Researcher: The target is an Ig-like domain repeat protein from Nocardioides daphniae, possibly just one domain of it: MVQFRFDIGRDGCGGVDGWYVDNVKVTTCLVAVDVEATHSPSPVEQGKPSKVTVKVSRDGTAGSTPTGEVRLTGPGGKGFGTKTVKNGKATFDLPKNLPLGSHTFTAAYLGEGQFAPAKDQVKVIVKAKAKAGSTTRASVAPKSLRPRQDFKVTVTVKSRAVKTVNGKVVLRVKGAKVGQGTLRNGKVVIKVTRNFKPGKYSLVAAYMGSAKVKASRTTVKFTVRKR

The starting binder is a nanobody, numbered sequentially along its chain: QVQLQESGGGLVQPGGSLRLSCAASGLFSSFYDMSWYRQAPGKERELVATTKSRSGTAQYADSVKGRFTISRDNAKNTVSLQMNSLKPEDTAVYYCNLEEKYRGRFPDYWGQGTQVTVSS

Modelled complex:
């Protein structure tokens, strides 16, 4: 047993206010507690659900799992709730509308009985939505040209995740741009009027992508005859 | 005062591997988290990987998942980052970070950084 005593005396000179004792705290040796906060999925795609899982464990040898409550706060001290610790764990569903970037959350175990309060921090990382993949296909008509003959390139672009693929298609031969167009319902027909010397050629049809869909490309061949 | 010593950086070809190490001394608490951050020229410092002290739970940036593995040796207060299948985009200065959990506070400590360069 430990006892504390504060004594003050008066020297008889008068004119003194005595001695102030303030902010005295008496504490016991509490069981130390570790708090581990994790974010999952991390990073989370903007607009998708995620959770903070908080694990609470005692220091030392095996004993009862800490009970009590965990409070979750976000940037600027904004509250995200208080939950009861069950089997050493509390789980918090995060809102889907957090801004892009890294957000520091604090999980605070509030203490209970002989278990000391404790905290942990976790970074909640929100990333931009991924663009959908695409597949470009192209055909030329005719495949065999007379000199100075115009031809058409039909380009289609499909995506598993996007019903209507929009955006620009650029046609190149030997690196030089020979045509362009804009997809309508995932398709465009581009007339090429550029003259080519006789020979065999490869034409690259490049879909340049959009805000929601990744770029893709394909190659088709054509021939220009001497006559 | 907590001090962090990084090692293991260097020059490597694309597809190669490096292992970074960070040893901590001067800790006041047995409760701390260790992380690796990186900063490429002209970019903000970003989290690469982190690990929790008791559970060992690891968290990774998307760009390194499946290629990098964080591990720790609590007896030596050391964290390592095994970096496989390295790409030129992984070129950066890599920083060890330690965050103590001490009496309701989270003091941060940073290493000096180690350069990782991925080029032919």
């Amino acid at each position: 047993m430990v006892q504390f005593r504060f004594d003050i005396g008066r020297d008889g000179c008068g004119g003194v206010d005595g001695w102030y004792v303030d902010n005295v705290k008496v504490t016991t040796c509490l069981v130390a507690v570790d708090v581990e906060a994790t974010h999952s999925p991390s990073p989370v795609e903007q607009g998708k659900p995620s959770k903070v899982t908080v694990k609470v464990s005692r220091d030392g040898t095996a004993g009862s799992t800490p009970t009590g409550e965990v409070r979750l706060t976000g940037p600027g001290g904004k509250g995200f709730g208080t939950k009861t610790v069950k089997n050493g764990k509390a789980t918090f569903d995060l809102p889907k509308n957090l801004p892009l970037g890294s957000h520091t959350f604090t999980a605070a175990y509030l203490g209970e009985g002989q278990f000391a309060p404790a905290k942990d921090q976790v970074k909640v990382i929100v990333k931009a939505k991924a663009k959908a993949g695409s597949t470009t296909r192209a055909s030329v008509a005719p495949k065999s040209l007379r000199p100075r003959q115009d031809f058409k390139v039909t380009v289609t672009v499909k995506s598993r995740a996007v019903k209507t693929v929009n955006g620009k298609v650029v046609l190149r031969v030997k690196g030089a741009k020979v045509g362009q167009g804009t997809l309508r319902n995932g398709k465009v027909v581009i007339k090429v009027t550029r003259n080519f010397k006789p020979g065999k050629y490869s034409l690259v049809a490049a879909y340049m992508g959009s805000a929601k869909v990744k770029a893709s490309r394909t190659t088709v061949k054509f021939t220009v005859r001497k006559r | 005062q907590v001090q962090l010593q990084e090692s293991g950086g260097g020059l490597v070809q694309p597809g190669g591997s490096l292992r970074l190490s960070c040893a901590a001394s001067g800790l006041f608490s047995s409760f701390y988290d260790m992380s690796w951050y990186r900063q490429a020229p002209g970019k903000e410092r970003e989290l690469v990987a982190t690990t929790k002290s008791r559970s060992g739970t690891a968290q990774y940036a998307d760009s390194v998942k499946g290629r990098f593995t964080i591990s720790r040796d609590n007896a030596k207060n050391t964290v390592s980052l095994q970096m496989n299948s390295l790409k030129p985009e992984d070129t950066a200065v890599y920083y060890c970070n330690l965050e103590e959990k001490y009496r309701g506070r989270f003091p941060d400590y940073w290493g000096q950084g180690t350069q990782v360069t991925v080029s032919s």

Where does it sit?

Modeller: Along the target's strands spanning Asp34 to His39 and Ala118 to Ile125, and on nearby loops. Acidic Asp34, Glu36 and Asp120 share this face with basic Lys119 and Lys123. All structures and binding effects here are computed, not measured.

Researcher: Do p.Ser53Arg and p.Gln59Asn together strengthen the nanobody's hold?

Modeller: No, predicted binding gets much weaker. In CDR2, Ser53 only grazes target Asp34 and Glu36, and Gln59 brushes target His39 and Ser42. The variant has no reliable pose. Arginine may be too bulky despite the nearby acids, but either swap could be responsible. The starting design remains our reference.

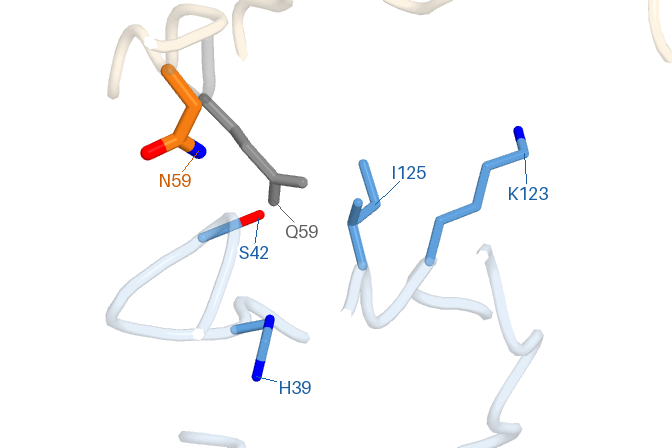
Close-up of p.Gln59Asn with target His39, Ser42, Lys123 and Ile125, showing the old side chain in gray, the new in orange and target residues in blue. Each close-up shows one of several predicted models, with close polar atoms joined by dashes; the text follows the consensus of the predictions, so the two can differ.

Researcher: Does p.Phe31Tyr leave affinity intact?

Modeller: Predicted affinity actually increases, making this the reference. In CDR1, Phe31 rests against target Ala32, Val33, Asp34 and Asp59, whereas tyrosine only skims the two aspartates. The pose shifts: binder Leu47 meets target Ser102 and Ile125, and binder Arg54 gains a salt bridge to Asp34, while some contacts at binder Lys52, Arg54 and Asp62 disappear. The benefit may come from that repositioning.

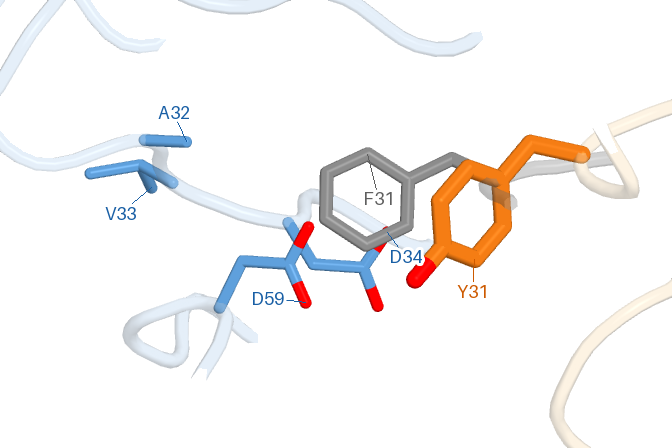
Close-up of p.Phe31Tyr with target Ala32, Val33, Asp34 and Asp59.

Researcher: Is the variant with p.Lys101Asp and p.Phe106Glu an improvement?

Modeller: No, it's a large predicted step backward. In the reference's CDR3, Lys101 forms a salt bridge with target Asp120, and Phe106 lies against target Thr106, Lys119, Asp120 and Gln121. No dependable pose remains. Two new carboxylates near Asp120 probably repel it, though their effects can't be separated.

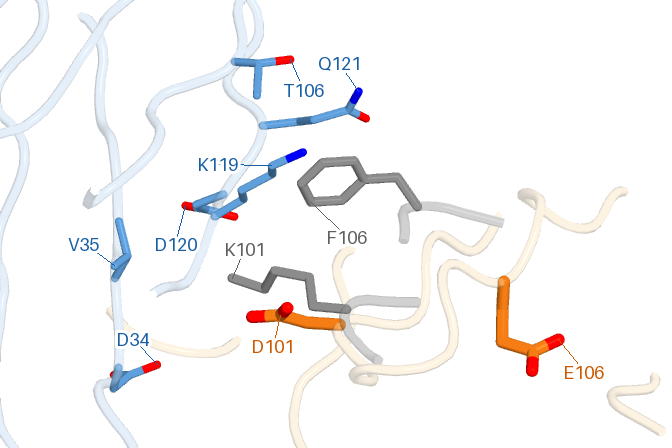
The p.Lys101Asp and p.Phe106Glu variant laid onto the reference pose, with target Asp34, Val35, Thr106, Lys119, Asp120 and Gln121.

Researcher: So if I introduce p.Glu99Arg and p.Phe106Ser, does binding go down?

Modeller: Yes, it is predicted to drop sharply. Glu99 in CDR3 pairs with target Lys123, which arginine would likely repel, and serine offers little of Phe106's packing surface. Either could explain why the variant finds no settled position.

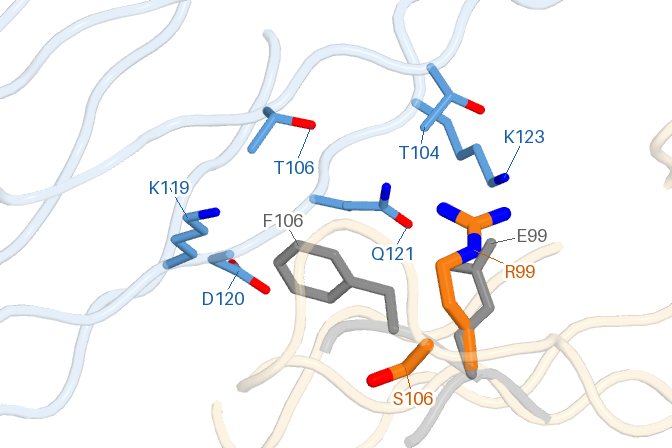
The p.Glu99Arg and p.Phe106Ser variant laid onto the reference pose, with target Thr104, Thr106, Lys119, Asp120, Gln121 and Lys123.

Researcher: Do p.Arg54Gly and p.Phe106Glu tighten the grip?

Modeller: No, modelled binding is far weaker. Arg54 in CDR2 forms salt bridges with target Asp34 and Asp59, and its backbone hydrogen-bonds to Glu36. Glycine removes the side chain, while glutamate again replaces the ring beside Asp120. With no trustworthy pose, the blame can't be divided.

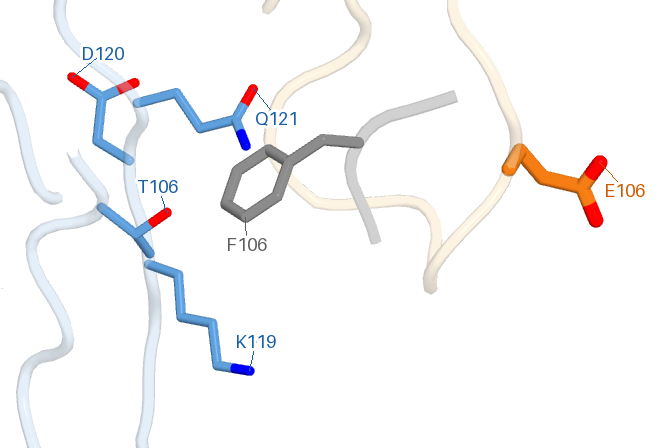
The p.Phe106Glu swap laid onto the reference pose, with target Thr106, Lys119, Asp120 and Gln121.

Researcher: Does affinity survive p.Asp33Tyr?

Modeller: No, predicted affinity falls steeply. Asp33 in CDR1 sits near the like-charged target Asp120, so removing its charge might seem helpful, yet the variant has no convincing pose. The contacts don't explain this; perhaps the ring is too large for the space.

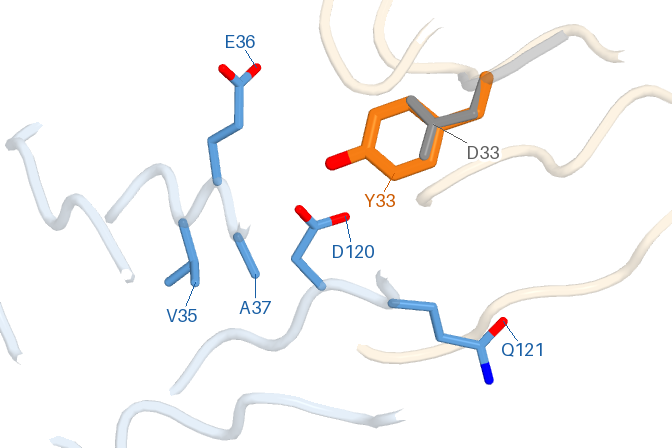
The p.Asp33Tyr variant laid onto the reference pose, with target Val35, Glu36, Ala37, Asp120 and Gln121.

Researcher: Is p.Arg54Gln an improvement over the reference?

Modeller: No, it's predicted to be on par, so the reference stays. Arginine's salt bridges and backbone hydrogen bond give way to a hydrogen bond with target Asp34 and packing against Glu36. A neutral polar side chain apparently suffices here.

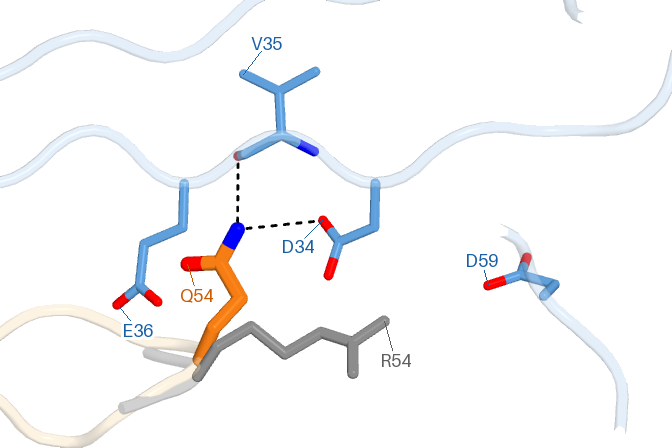
Close-up of p.Arg54Gln with target Asp34, Val35, Glu36 and Asp59.

Researcher: If I make p.Lys52Ser, does binding go down?

Modeller: Yes, computed binding drops heavily. Lys52 in CDR2 leans on target Glu36, hydrogen-bonds to the backbones of Ala37 and Gln121, and forms a salt bridge with Asp120. It thus links both strands. Serine presumably lacks the reach and charge for that, and no stable placement emerges.

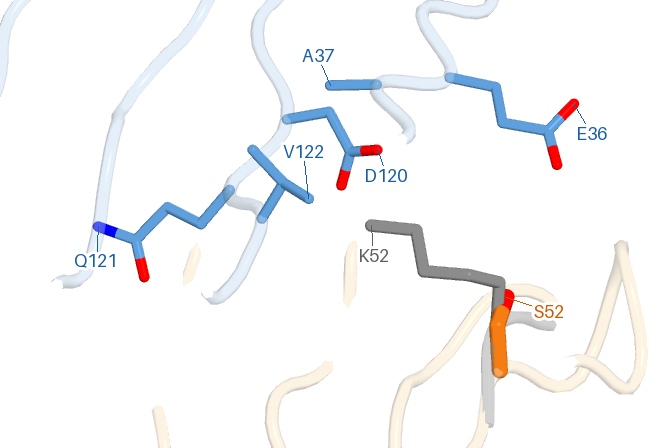
Close-up of p.Lys52Ser with target Glu36, Ala37, Asp120, Gln121 and Val122.

Researcher: Do p.Arg54Tyr and p.Phe106Lys strengthen the hold?

Modeller: No, predicted binding is much weaker, without a reliable pose. Tyrosine can't form Arg54's salt bridges, although the glutamine variant manages without them. Lysine replaces Phe106's flat packing surface with a flexible, charged chain near target Lys119. Either change might fit poorly.

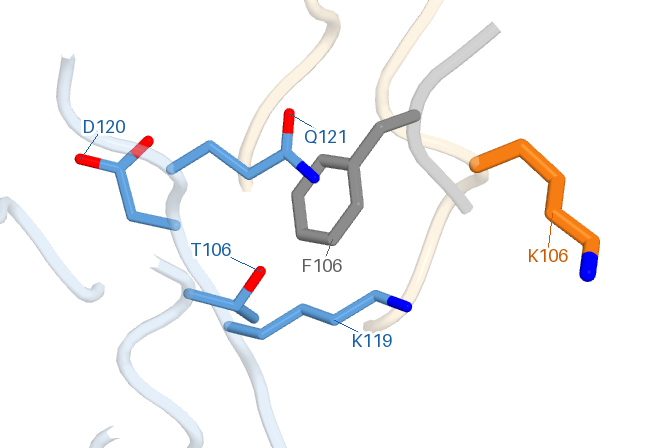
Close-up of p.Phe106Lys with target Thr106, Lys119, Asp120 and Gln121.

Researcher: Do p.Thr50Ser and p.Arg54Lys leave affinity intact?

Modeller: Yes, modelled affinity is about the same, and the reference is unchanged. In CDR2, Thr50 hardly reaches target Lys123, while Ser50 packs against it, as binder Gln59 now does. Lys54 keeps the Asp34 salt bridge and the backbone bond to Glu36, trading the bridge to target Asp59 for a hydrogen bond to target Ser57. Position 54 again seems to accept a long polar side chain.

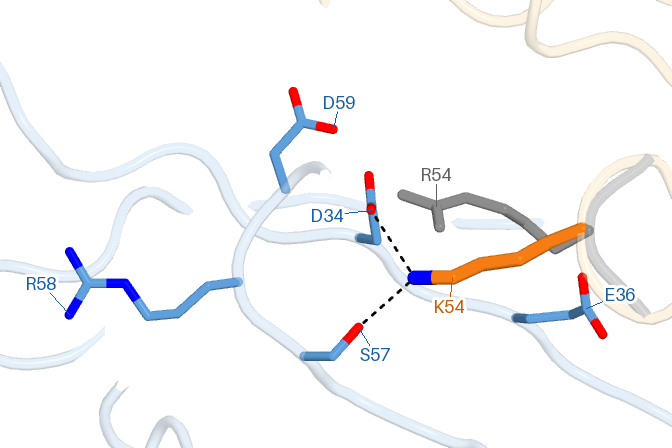
Close-up of p.Arg54Lys with target Asp34, Glu36, Ser57, Arg58 and Asp59.

Researcher: Does p.Ser55Arg improve on the reference?

Modeller: No, the prediction is a big step backward. Ser55 in CDR2 hydrogen-bonds to target Glu36 through both backbone and side chain. Arginine complements that charge, yet gives no credible pose. The close fit probably depends on a small side chain.

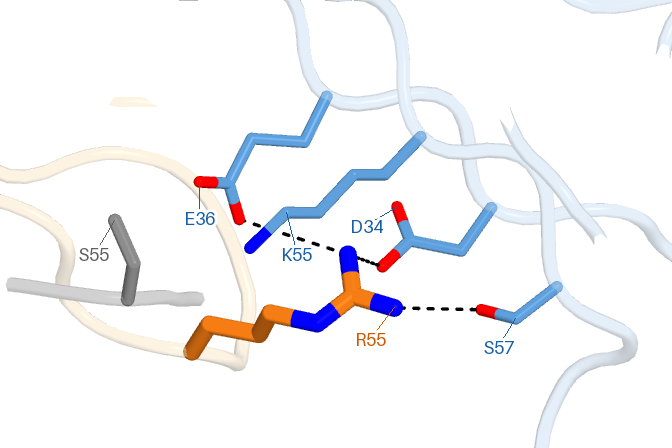
Close-up of p.Ser55Arg with target Asp34, Glu36, Lys55 and Ser57.

Researcher: With p.Tyr102Arg and p.Phe106Leu, does binding go down?

Modeller: No, predicted binding goes up, and this variant becomes the reference. Binder position 102, in CDR3, makes no lasting target contact before or after. Leu106 keeps the packing against target Lys119, Asp120 and Gln121 but loses Thr106. An aromatic ring therefore seems unnecessary there, though the contacts neither explain the gain nor show which swap supplies it.

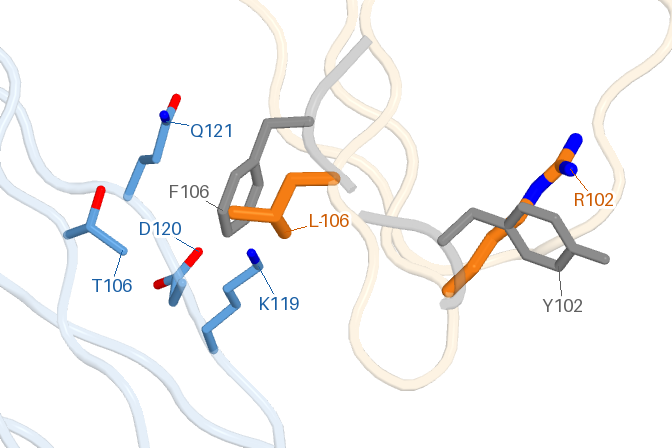
Close-up of p.Phe106Leu and p.Tyr102Arg with target Thr106, Lys119, Asp120 and Gln121.

Researcher: Do p.Glu99Asp and p.Leu106Gln strengthen binding?

Modeller: No, it is predicted to weaken greatly. In this reference, Glu99 lies near target Asp120 and against Gln121, which the shorter aspartate scarcely reaches. Gln106 loses leucine's steady contacts. Binder Tyr31 gains contacts with target Asp34 and Val35, and Arg102 pairs with target Asp59, but binder Arg54 loses its backbone bond to Glu36 and Gln59 its packing on Ser42. Loosening CDR3 around Gln121 plausibly outweighs the gains.

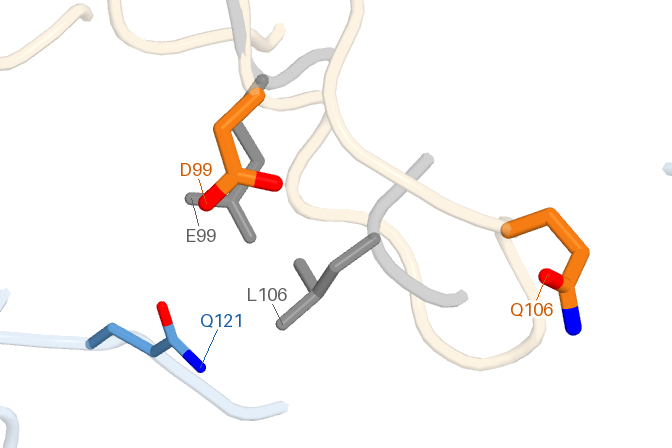
The p.Leu106Gln and p.Glu99Asp swaps, with the old binder laid onto the new pose beside target Gln121.

Researcher: Do p.Arg103Gly and p.Gly104Asn leave affinity intact?

Modeller: Predicted affinity actually rises, so both carry forward. In CDR3, Arg103 has no persistent target contact, whereas Gly103 makes a backbone-to-backbone hydrogen bond with target Lys119. Gly104 only brushes target Pro117 and Lys119, while Asn104 packs against both. Glycine's flexibility may let the loop settle along the strand, though neither swap is isolated.

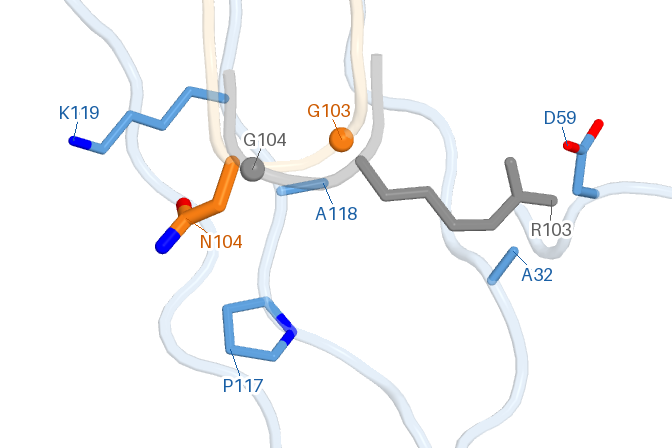
Close-up of p.Gly104Asn and p.Arg103Gly with target Ala32, Asp59, Pro117, Ala118 and Lys119.

Researcher: Which design comes out best overall?

Modeller: That one, carrying p.Phe31Tyr, p.Tyr102Arg, p.Arg103Gly, p.Gly104Asn and p.Phe106Leu. It has a confidently modelled interface and is predicted to bind far better than the start: QVQLQESGGGLVQPGGSLRLSCAASGLFSSYYDMSWYRQAPGKERELVATTKSRSGTAQYADSVKGRFTISRDNAKNTVSLQMNSLKPEDTAVYYCNLEEKRGNRLPDYWGQGTQVTVSS

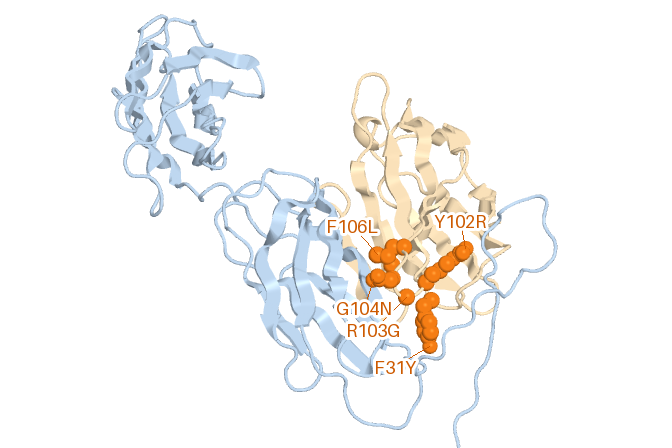
The whole final complex, with the target pale blue, the binder pale orange and side chains that differ from the start as orange spheres.

Researcher: What does this target want from a binder?

Modeller: The predictions favor long, positive side chains facing its acidic patch: binder Lys52 at Asp120, and Lys101 at Asp34 and Asp120. Small Ser55 suits target Glu36, while binder position 54 accepts arginine, lysine or glutamine. In CDR3, they favor Gly103 with Asn104 beside target Pro117 and Lys119, and hydrophobic Leu106 against Lys119 to Gln121.

Tyrosine is preferred at binder position 31, perhaps through its effect on the pose. Binder Tyr37, Leu47, Gln59, Asp62 and Lys65 extend the interface across target Ser42, Pro43, Ser102, Lys123, Ile125 and Lys127.

The predictions argue against shortening Lys52 or adding bulk at binder positions 33 and 55. Polar or charged residues at 106, reversed charges at 99 or 101, and arginine at 53 also look unfavorable, though each appears only alongside another swap.